# Design review: a minibinder against an AlpA family phage regulatory protein

A tryptophan lay on a helix of the target site, with proline, valine and alanine nearby and arginines all around. The target was an AlpA family phage regulatory protein from Betaproteobacteria, and the binder was a helical minibinder of 88 residues.

Target sequence: MEHKPIDFDKLSDDAFVREADLVRSRRRTAAAPVLPFSSPTLWRLVARRAFPQPHRLAGRITAWNVGEVRAWLRDTRSSDPRRCKAKGR

Starting binder sequence: SEDELEEGVGRMFPYAMQAKLGDPHALDRMYAESRAMIRRYPALARPFRRLASRLHRVVELGPQVTEAQEDAVFEEGKDAILDTYRAQ

Co-folded model of the target and the binder:
């Protein structure tokens, strides 16, 4: 099944997005990604708890809460430059 | 699906990175993710096991491996898995 682009700015804070919605893939270069970094960078930030942790939906789907991603983006833009920051949790 | 496969690769990578940071359980978790994906996609066992082995080597080598080399292991593993899937 082909993954279709989303309009992140129109999603509710309660919605979920998958990796393909968030980052550029070497295999999919046409979409405008939500985040300015690559897939392995995303997962490196997750490992360091410097990006919101994903949720497992229905035991199989790995997805991020839109509200948490928006909060991360606001915190990154509004504070002193830090390379990565997770909201405390 | 291809999204599911990319996500499986994605879940393995942070465990390898956590192992480099000293988490003593992270490699076991990485291999558990690989086994779970292989149960779901048995025809992809070889590329998943190779990715797990290469990531384990990255952990063993520690600071000798650059981020670019880590990224290459990730992307090459993903490519091998998706190419094998598409050939099915």
């Amino acid at each position: 099944m082909e993954h279709k682009p989303i309009d992140f700015d129109k999603l509710s804070d309660d919605a979920f997005v998958r990796e393909a919605d968030l980052v550029r893939s070497r295999r999919r270069t046409a979409a405008a990604p939500v985040l300015p970094f690559s897939s392995p960078t995303l997962w490196r930030l997750v490992a360091r708890r410097a990006f919101p942790q994903p949720h497992r939906l229905a035991g199989r789907i790995t997805a991020w809460n839109v509200g948490e991603v928006r909060a991360w983006l606001r915190d990154t833009r509004s504070s002193d430059p830090r390379r990565c920051k997770a909201k405390g949790r | 699906s291809e999204d599911e496969l990319e996500e499986g690769v994605g879940r393995m990578f942070p465990y390898a990175m956590q192992a480099k940071l000293g988490d003593p359980h992270a490699l076991d978790r990485m291999y558990a993710e690989s086994r779970a994906m292989i149960r779901r996609y048995p025809a992809l066992a070889r590329p998943f096991r190779r990715l797990a082995s290469r990531l384990h080597r990255v952990v063993e080598l520690g600071p000798q491996v650059t981020e670019a080399q880590e990224d290459a292991v990730f992307e090459e593993g993903k490519d091998a898995i998706l190419d094998t899937y598409r050939a099915q």

All structures and binding effects described here came from computation, not from measurement.

At the start, binder helices 1 and 4 set Phe13, Pro14 and Phe74 against the target patch formed by Pro40, Trp43, Arg44 and Ala47. Acidic binder residues paired with the surrounding target arginines. Each variant was made from the best design at that point, called the parent, and was carried forward only if predicted to improve on it.

## Helix 1 beside the target tryptophan

As for G10D with E33H, the binder ended up with worse predicted binding. Binder Gly10 had only grazed target Trp43. Asp10 formed a salt bridge with target Arg28 but also brought its negative charge close to target Glu19. On binder helix 2, His33 gave up the salt bridge that Glu33 had made with target Arg56. Either the repulsion or the lost pairing could have been responsible.

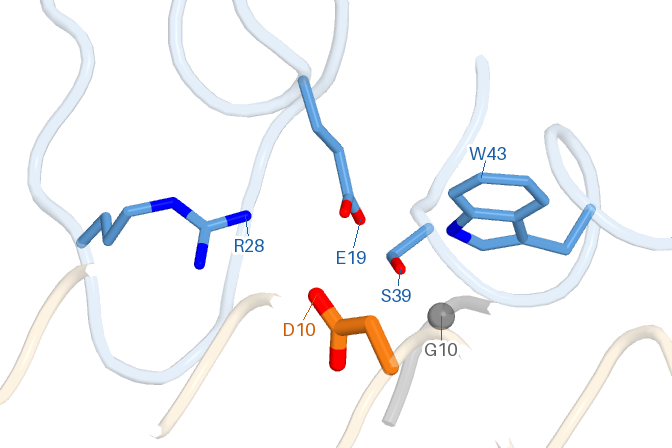
G10D is shown with the old residue in gray, the new one in orange, and target Glu19, Arg28, Ser39 and Trp43 in blue. Here and below, any dashes link polar atoms that lie close in one sampled model; a bond that most other predictions lack is treated as absent in the text.

When F13W was engineered into the binder, the target was predicted to find it a far looser partner. Binder Phe13 had rested against target Pro40 and Arg44. The larger indole kept Arg44 but traded Pro40 for Trp43, while binder Gln18 lost touch with target Ala47. The extra bulk probably fitted this surface poorly.

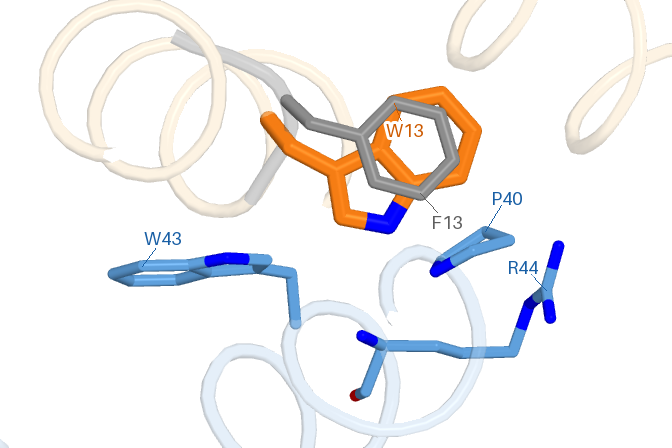
F13W is shown with target Pro40, Trp43 and Arg44.

As a variant of the parent, F13I was a much weaker binder in the model. Ile13 kept target Pro40 and reached Trp43, but left Arg44. Binder Arg11 and Glu33 lost contacts with target Arg56, and binder Gln18 again parted from target Ala47. Hydrophobicity alone seemed insufficient here, since a branched aliphatic group did not stand in for the flat phenyl ring.

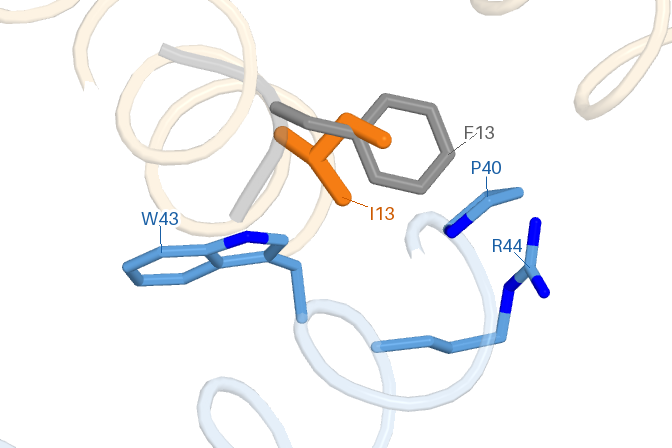
F13I is shown beside target Pro40, Trp43 and Arg44.

## The end of helix 4 and the target's arginine loop

For the binder carrying G8S and R86L, predicted association with the target was favored over the parent. Binder Arg86 had held a positive charge near target Arg27, whereas the neutral Leu86 merely brushed it. Binder position 8 made no lasting target contact as either glycine or serine. Elsewhere, binder Glu67 gained a salt bridge with target Arg48, although binder Arg11 and Phe13 shed some contacts. Relief of repulsion was a plausible cause, as was a steadier helix 1 after the loss of a glycine, but neither substitution was tested alone. Both were carried forward.

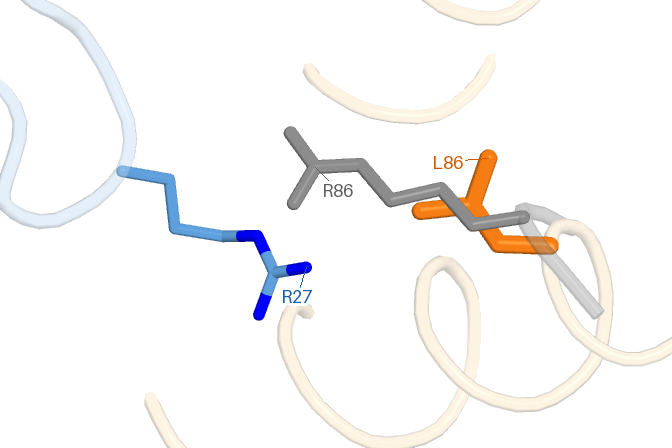
R86L is shown with target Arg27.

## Helix 1 and the target strands

For R11W, computed binding to the target was far lower. Binder Arg11 had sat near the like charge of target Arg56. Trp11 lay against target Trp43, Pro54, Arg56 and Thr62 and hydrogen-bonded to Thr62, while binder Glu4 lost its salt bridge with target Arg60. These mostly favorable-looking changes did not explain so large a drop.

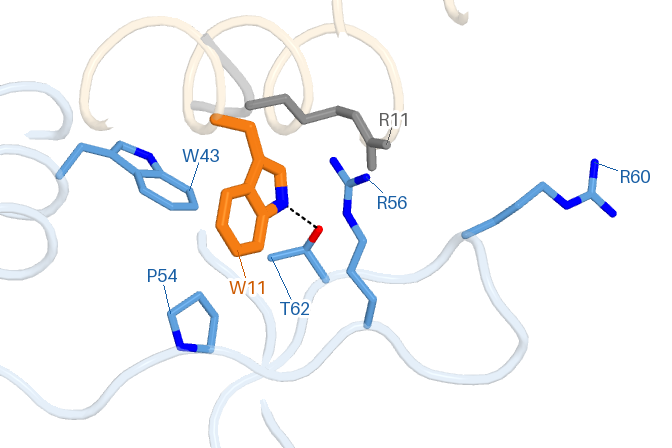
R11W is shown among target Trp43, Pro54, Arg56, Arg60 and Thr62.

As for R11W combined with F74H, the binder was predicted to bind far worse than the parent. Trp11 made the same contacts as before. On binder helix 4, Phe74 had covered target Ser39, Pro40 and Trp43. The smaller, more polar His74 kept Pro40 and hydrogen-bonded to Ser39, but no longer reached Trp43. Since R11W alone had been very costly, the histidine's share could not be judged.

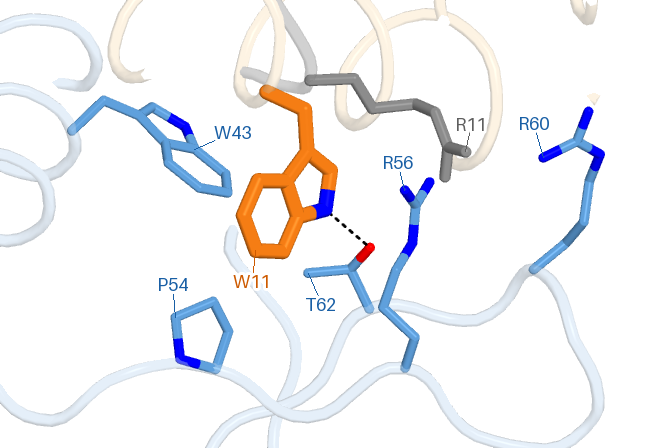
R11W, from the variant that also carried F74H, is shown with target Trp43, Pro54, Arg56, Arg60 and Thr62.

## Along the binding face of helix 1

With E6A engineered into the binder, the target was expected to find it a looser partner. Binder Glu6 had made a hydrogen bond to target Ser25 and a salt bridge with Arg28. Alanine could make neither and only skimmed target Glu19. Binder Glu67 also lost its pairing with target Arg48. The carboxylate at position 6 appeared to help tie helix 1 to the target's basic loop.

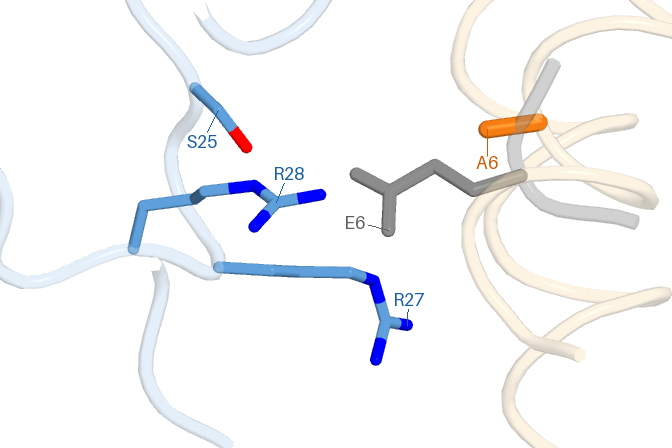
E6A is shown with target Ser25, Arg27 and Arg28.

As a variant of the parent, G10Y was modelled as a weaker binder. Where binder Gly10 had hardly met the target, Tyr10 leaned on target Glu19 and Trp43 and hydrogen-bonded to Glu19. However, binder Pro14 came away from target Ala47, and binder Glu4 lost its bridge to target Arg60. Making room for the ring may have shifted helix 1 at the expense of existing contacts.

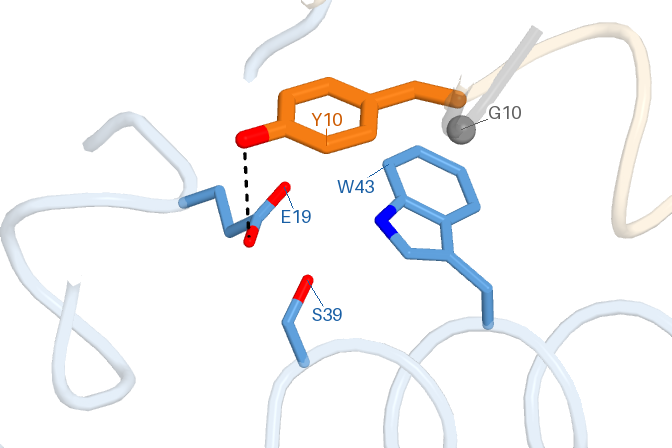
G10Y is shown beside target Glu19, Ser39 and Trp43.

For the binder carrying F13G, predicted association was strongly disfavored relative to the parent, in which binder Phe13 lay against target Pro40. The variant could not be placed reliably on the target, so its contacts could not be read. Glycine removed the ring and is also a poor helix former, and either effect could have contributed.

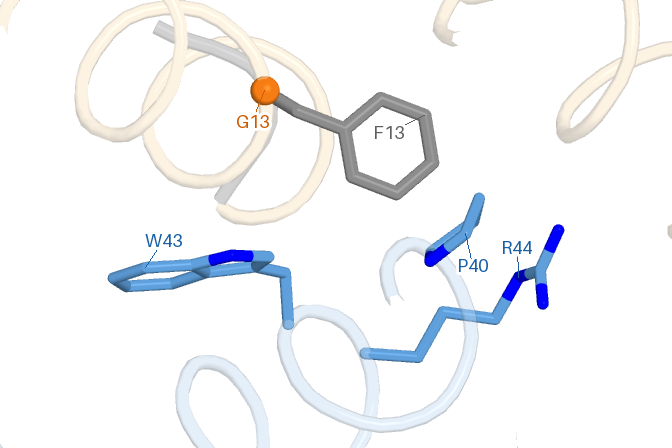
F13G is shown with target Pro40, Trp43 and Arg44.

## Helix 4 against the target helix

For E70D, predicted binding was much lower. Binder Glu70 had formed a salt bridge with target Arg44. Aspartate, with the same charge but one methylene fewer, scarcely reached that arginine, and binder Phe74 also lost its packing against target Trp43. The position seemed to require reach as well as negative charge.

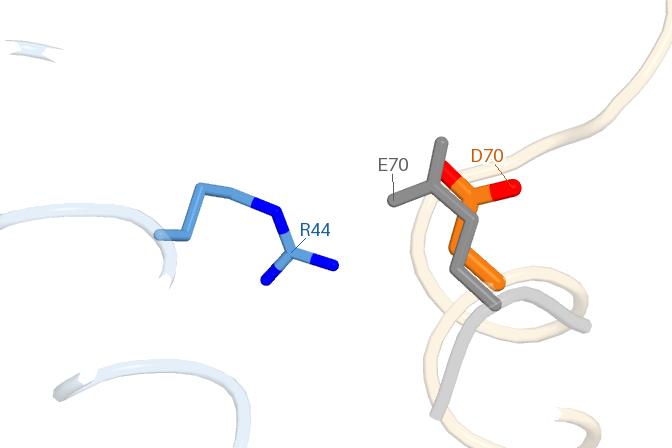
E70D is shown with target Arg44.

As for Q18P with F74H, the binder ended up far worse in computed binding. Binder Gln18 had touched target Ala47, but Pro18 made no stable contact. His74 retained only target Pro40 from the phenylalanine's footprint, giving up Ser39 and Trp43. Proline might have distorted helix 1, and a polar imidazole might have suited the nonpolar patch poorly, but the variant did not separate these effects.

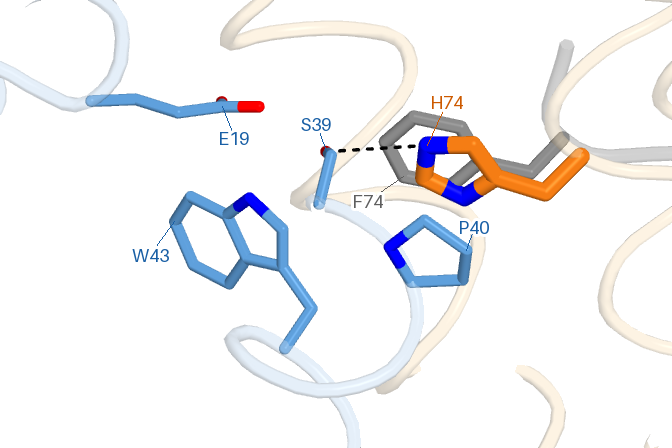
F74H is shown among target Glu19, Ser39, Pro40 and Trp43.

## The central patch and its charged rim

When P14M was engineered into the binder, the target was predicted to find it a tighter partner. Binder Pro14 had contacted target Trp43 and Ala47, and the longer, flexible Met14 kept both while extending to Val46. Nearby, binder Glu7 settled against target Thr62, and binder Arg11 gained packing with target Trp43 and a hydrogen bond to Thr62. Fuller coverage of the nonpolar patch probably helped, as might restoring a backbone NH within helix 1. P14M joined G8S and R86L in the parent.

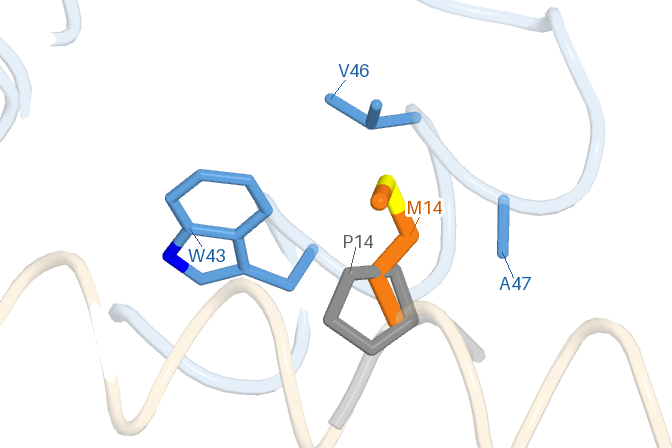
P14M is shown with target Trp43, Val46 and Ala47.

As a variant of this new parent, E4D with E75R was predicted to be about equally effective. Binder Glu4 had been only marginally in contact with target Arg18 and Arg60, and Asp4 formed salt bridges with both. Binder Glu75 had paired with target Arg26, whereas Arg75 found no steady partner. Acidic residues near the binder's N terminus also took up contacts with target Arg27 as binder Asp79 released it. Gains and losses may have cancelled, and neither substitution was kept.

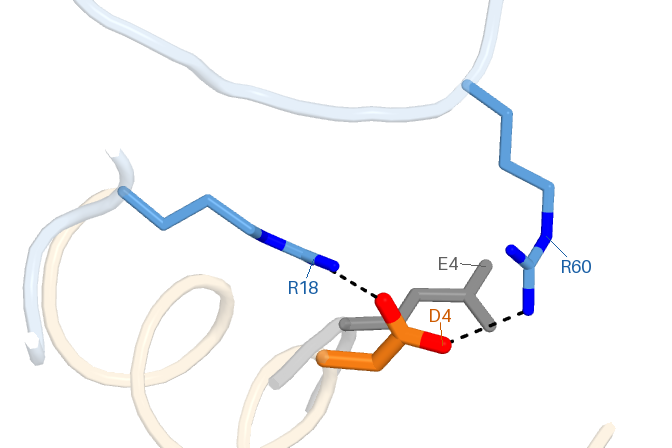
E4D is shown with target Arg18 and Arg60.

For the binder carrying R11W alongside Met14, modelled association was on par with the parent. Trp11 preserved the packing with target Trp43 and the hydrogen bond to Thr62 that binder Arg11 now made, and added packing against target Pro54, Arg56 and Thr62. Binder Glu33 regained its bridge to target Arg56. The same tryptophan contacts had accompanied a large loss in the Pro14 parent, so the effect apparently depended on the neighboring helix turn. Arg11 was retained.

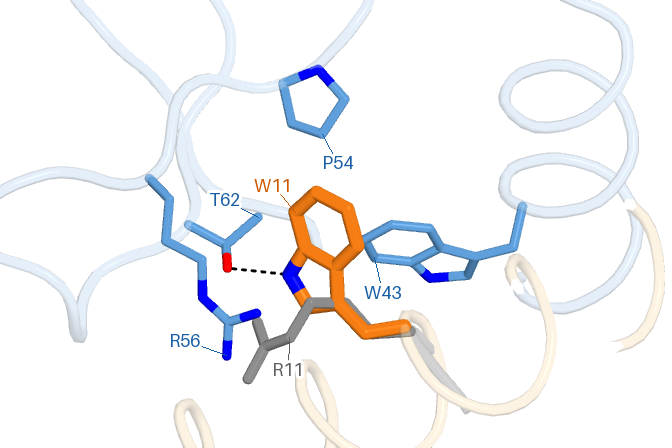
R11W is shown with target Trp43, Pro54, Arg56 and Thr62.

For G10A with E70M, predicted binding was lower. Binder Ala10 packed against target Trp43 more fully than glycine had, but binder Arg11 lost its contacts with target Trp43 and Thr62. The uncharged binder Met70 made only glancing contact with target Arg44 in place of the glutamate's salt bridge. That loss echoed E70D, although crowding at position 10 could also have played a part.

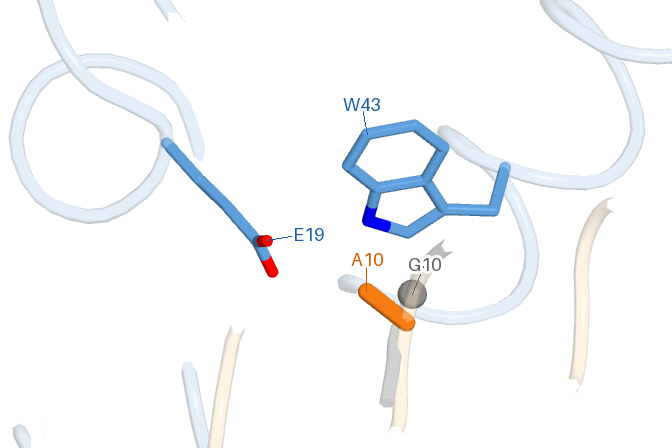
G10A is shown beside target Glu19 and Trp43.

As for F74V, the binder was predicted to bind about as well as before. Binder Val74 kept target Pro40 but gave up the phenylalanine's contacts with Ser39 and Trp43, and binder Lys78 came off target Arg27. A small nonpolar group against Pro40 seemed sufficient in this parent. With no gain, the substitution was not adopted.

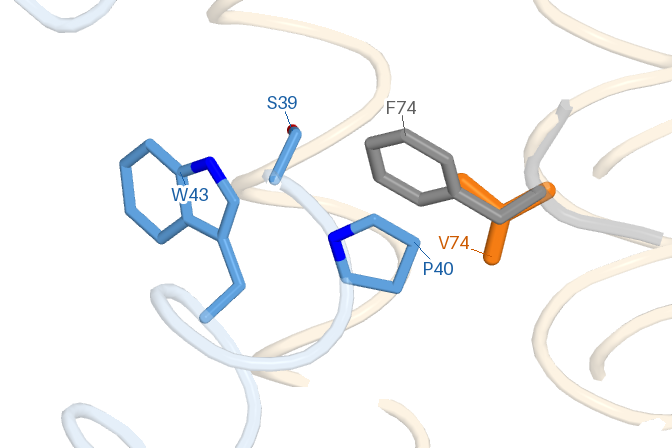
F74V is shown with target Ser39, Pro40 and Trp43.

## The interface as a whole

The best design carried G8S, P14M and R86L. Its predicted binding was far better than that of the starting binder, and its interface was modelled with confidence.

Final binder sequence: SEDELEESVGRMFMYAMQAKLGDPHALDRMYAESRAMIRRYPALARPFRRLASRLHRVVELGPQVTEAQEDAVFEEGKDAILDTYLAQ

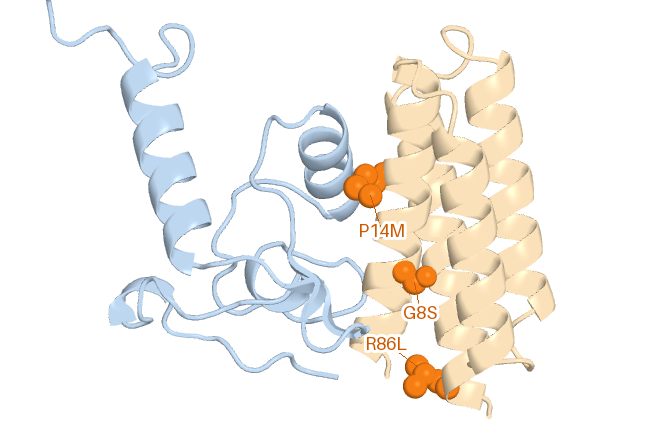
The whole final complex is shown with the target in pale blue, the binder in pale orange, and the side chains that differ from the start as orange spheres.

The predictions favored a closely fitted nonpolar center on helix 1. Binder position 13 needed phenylalanine against target Pro40 and Arg44, with tryptophan, isoleucine and glycine all much poorer. Position 14 did better with methionine spanning target Trp43, Val46 and Ala47. Binder position 74 accepted phenylalanine or valine over target Pro40, while histidine appeared only in poorly performing pairs of substitutions.

Around that center, the predictions favored acidic side chains able to reach the target's arginines, notably binder Glu70 for target Arg44 and binder Glu6 for target Arg28. Binder Glu7, Asp71, Glu75, Asp79 and Asp83 also formed salt bridges, though none was tested alone. A neutral residue at binder position 86, near target Arg27, was favored together with Ser8. The changes to avoid were shortening Glu70, removing the charge of Glu6 and adding bulk at binder Gly10, where every variant fared worse, though only tyrosine was tested alone. Tryptophan at binder position 11 was neutral at best, showing that a wider footprint did not ensure tighter predicted binding.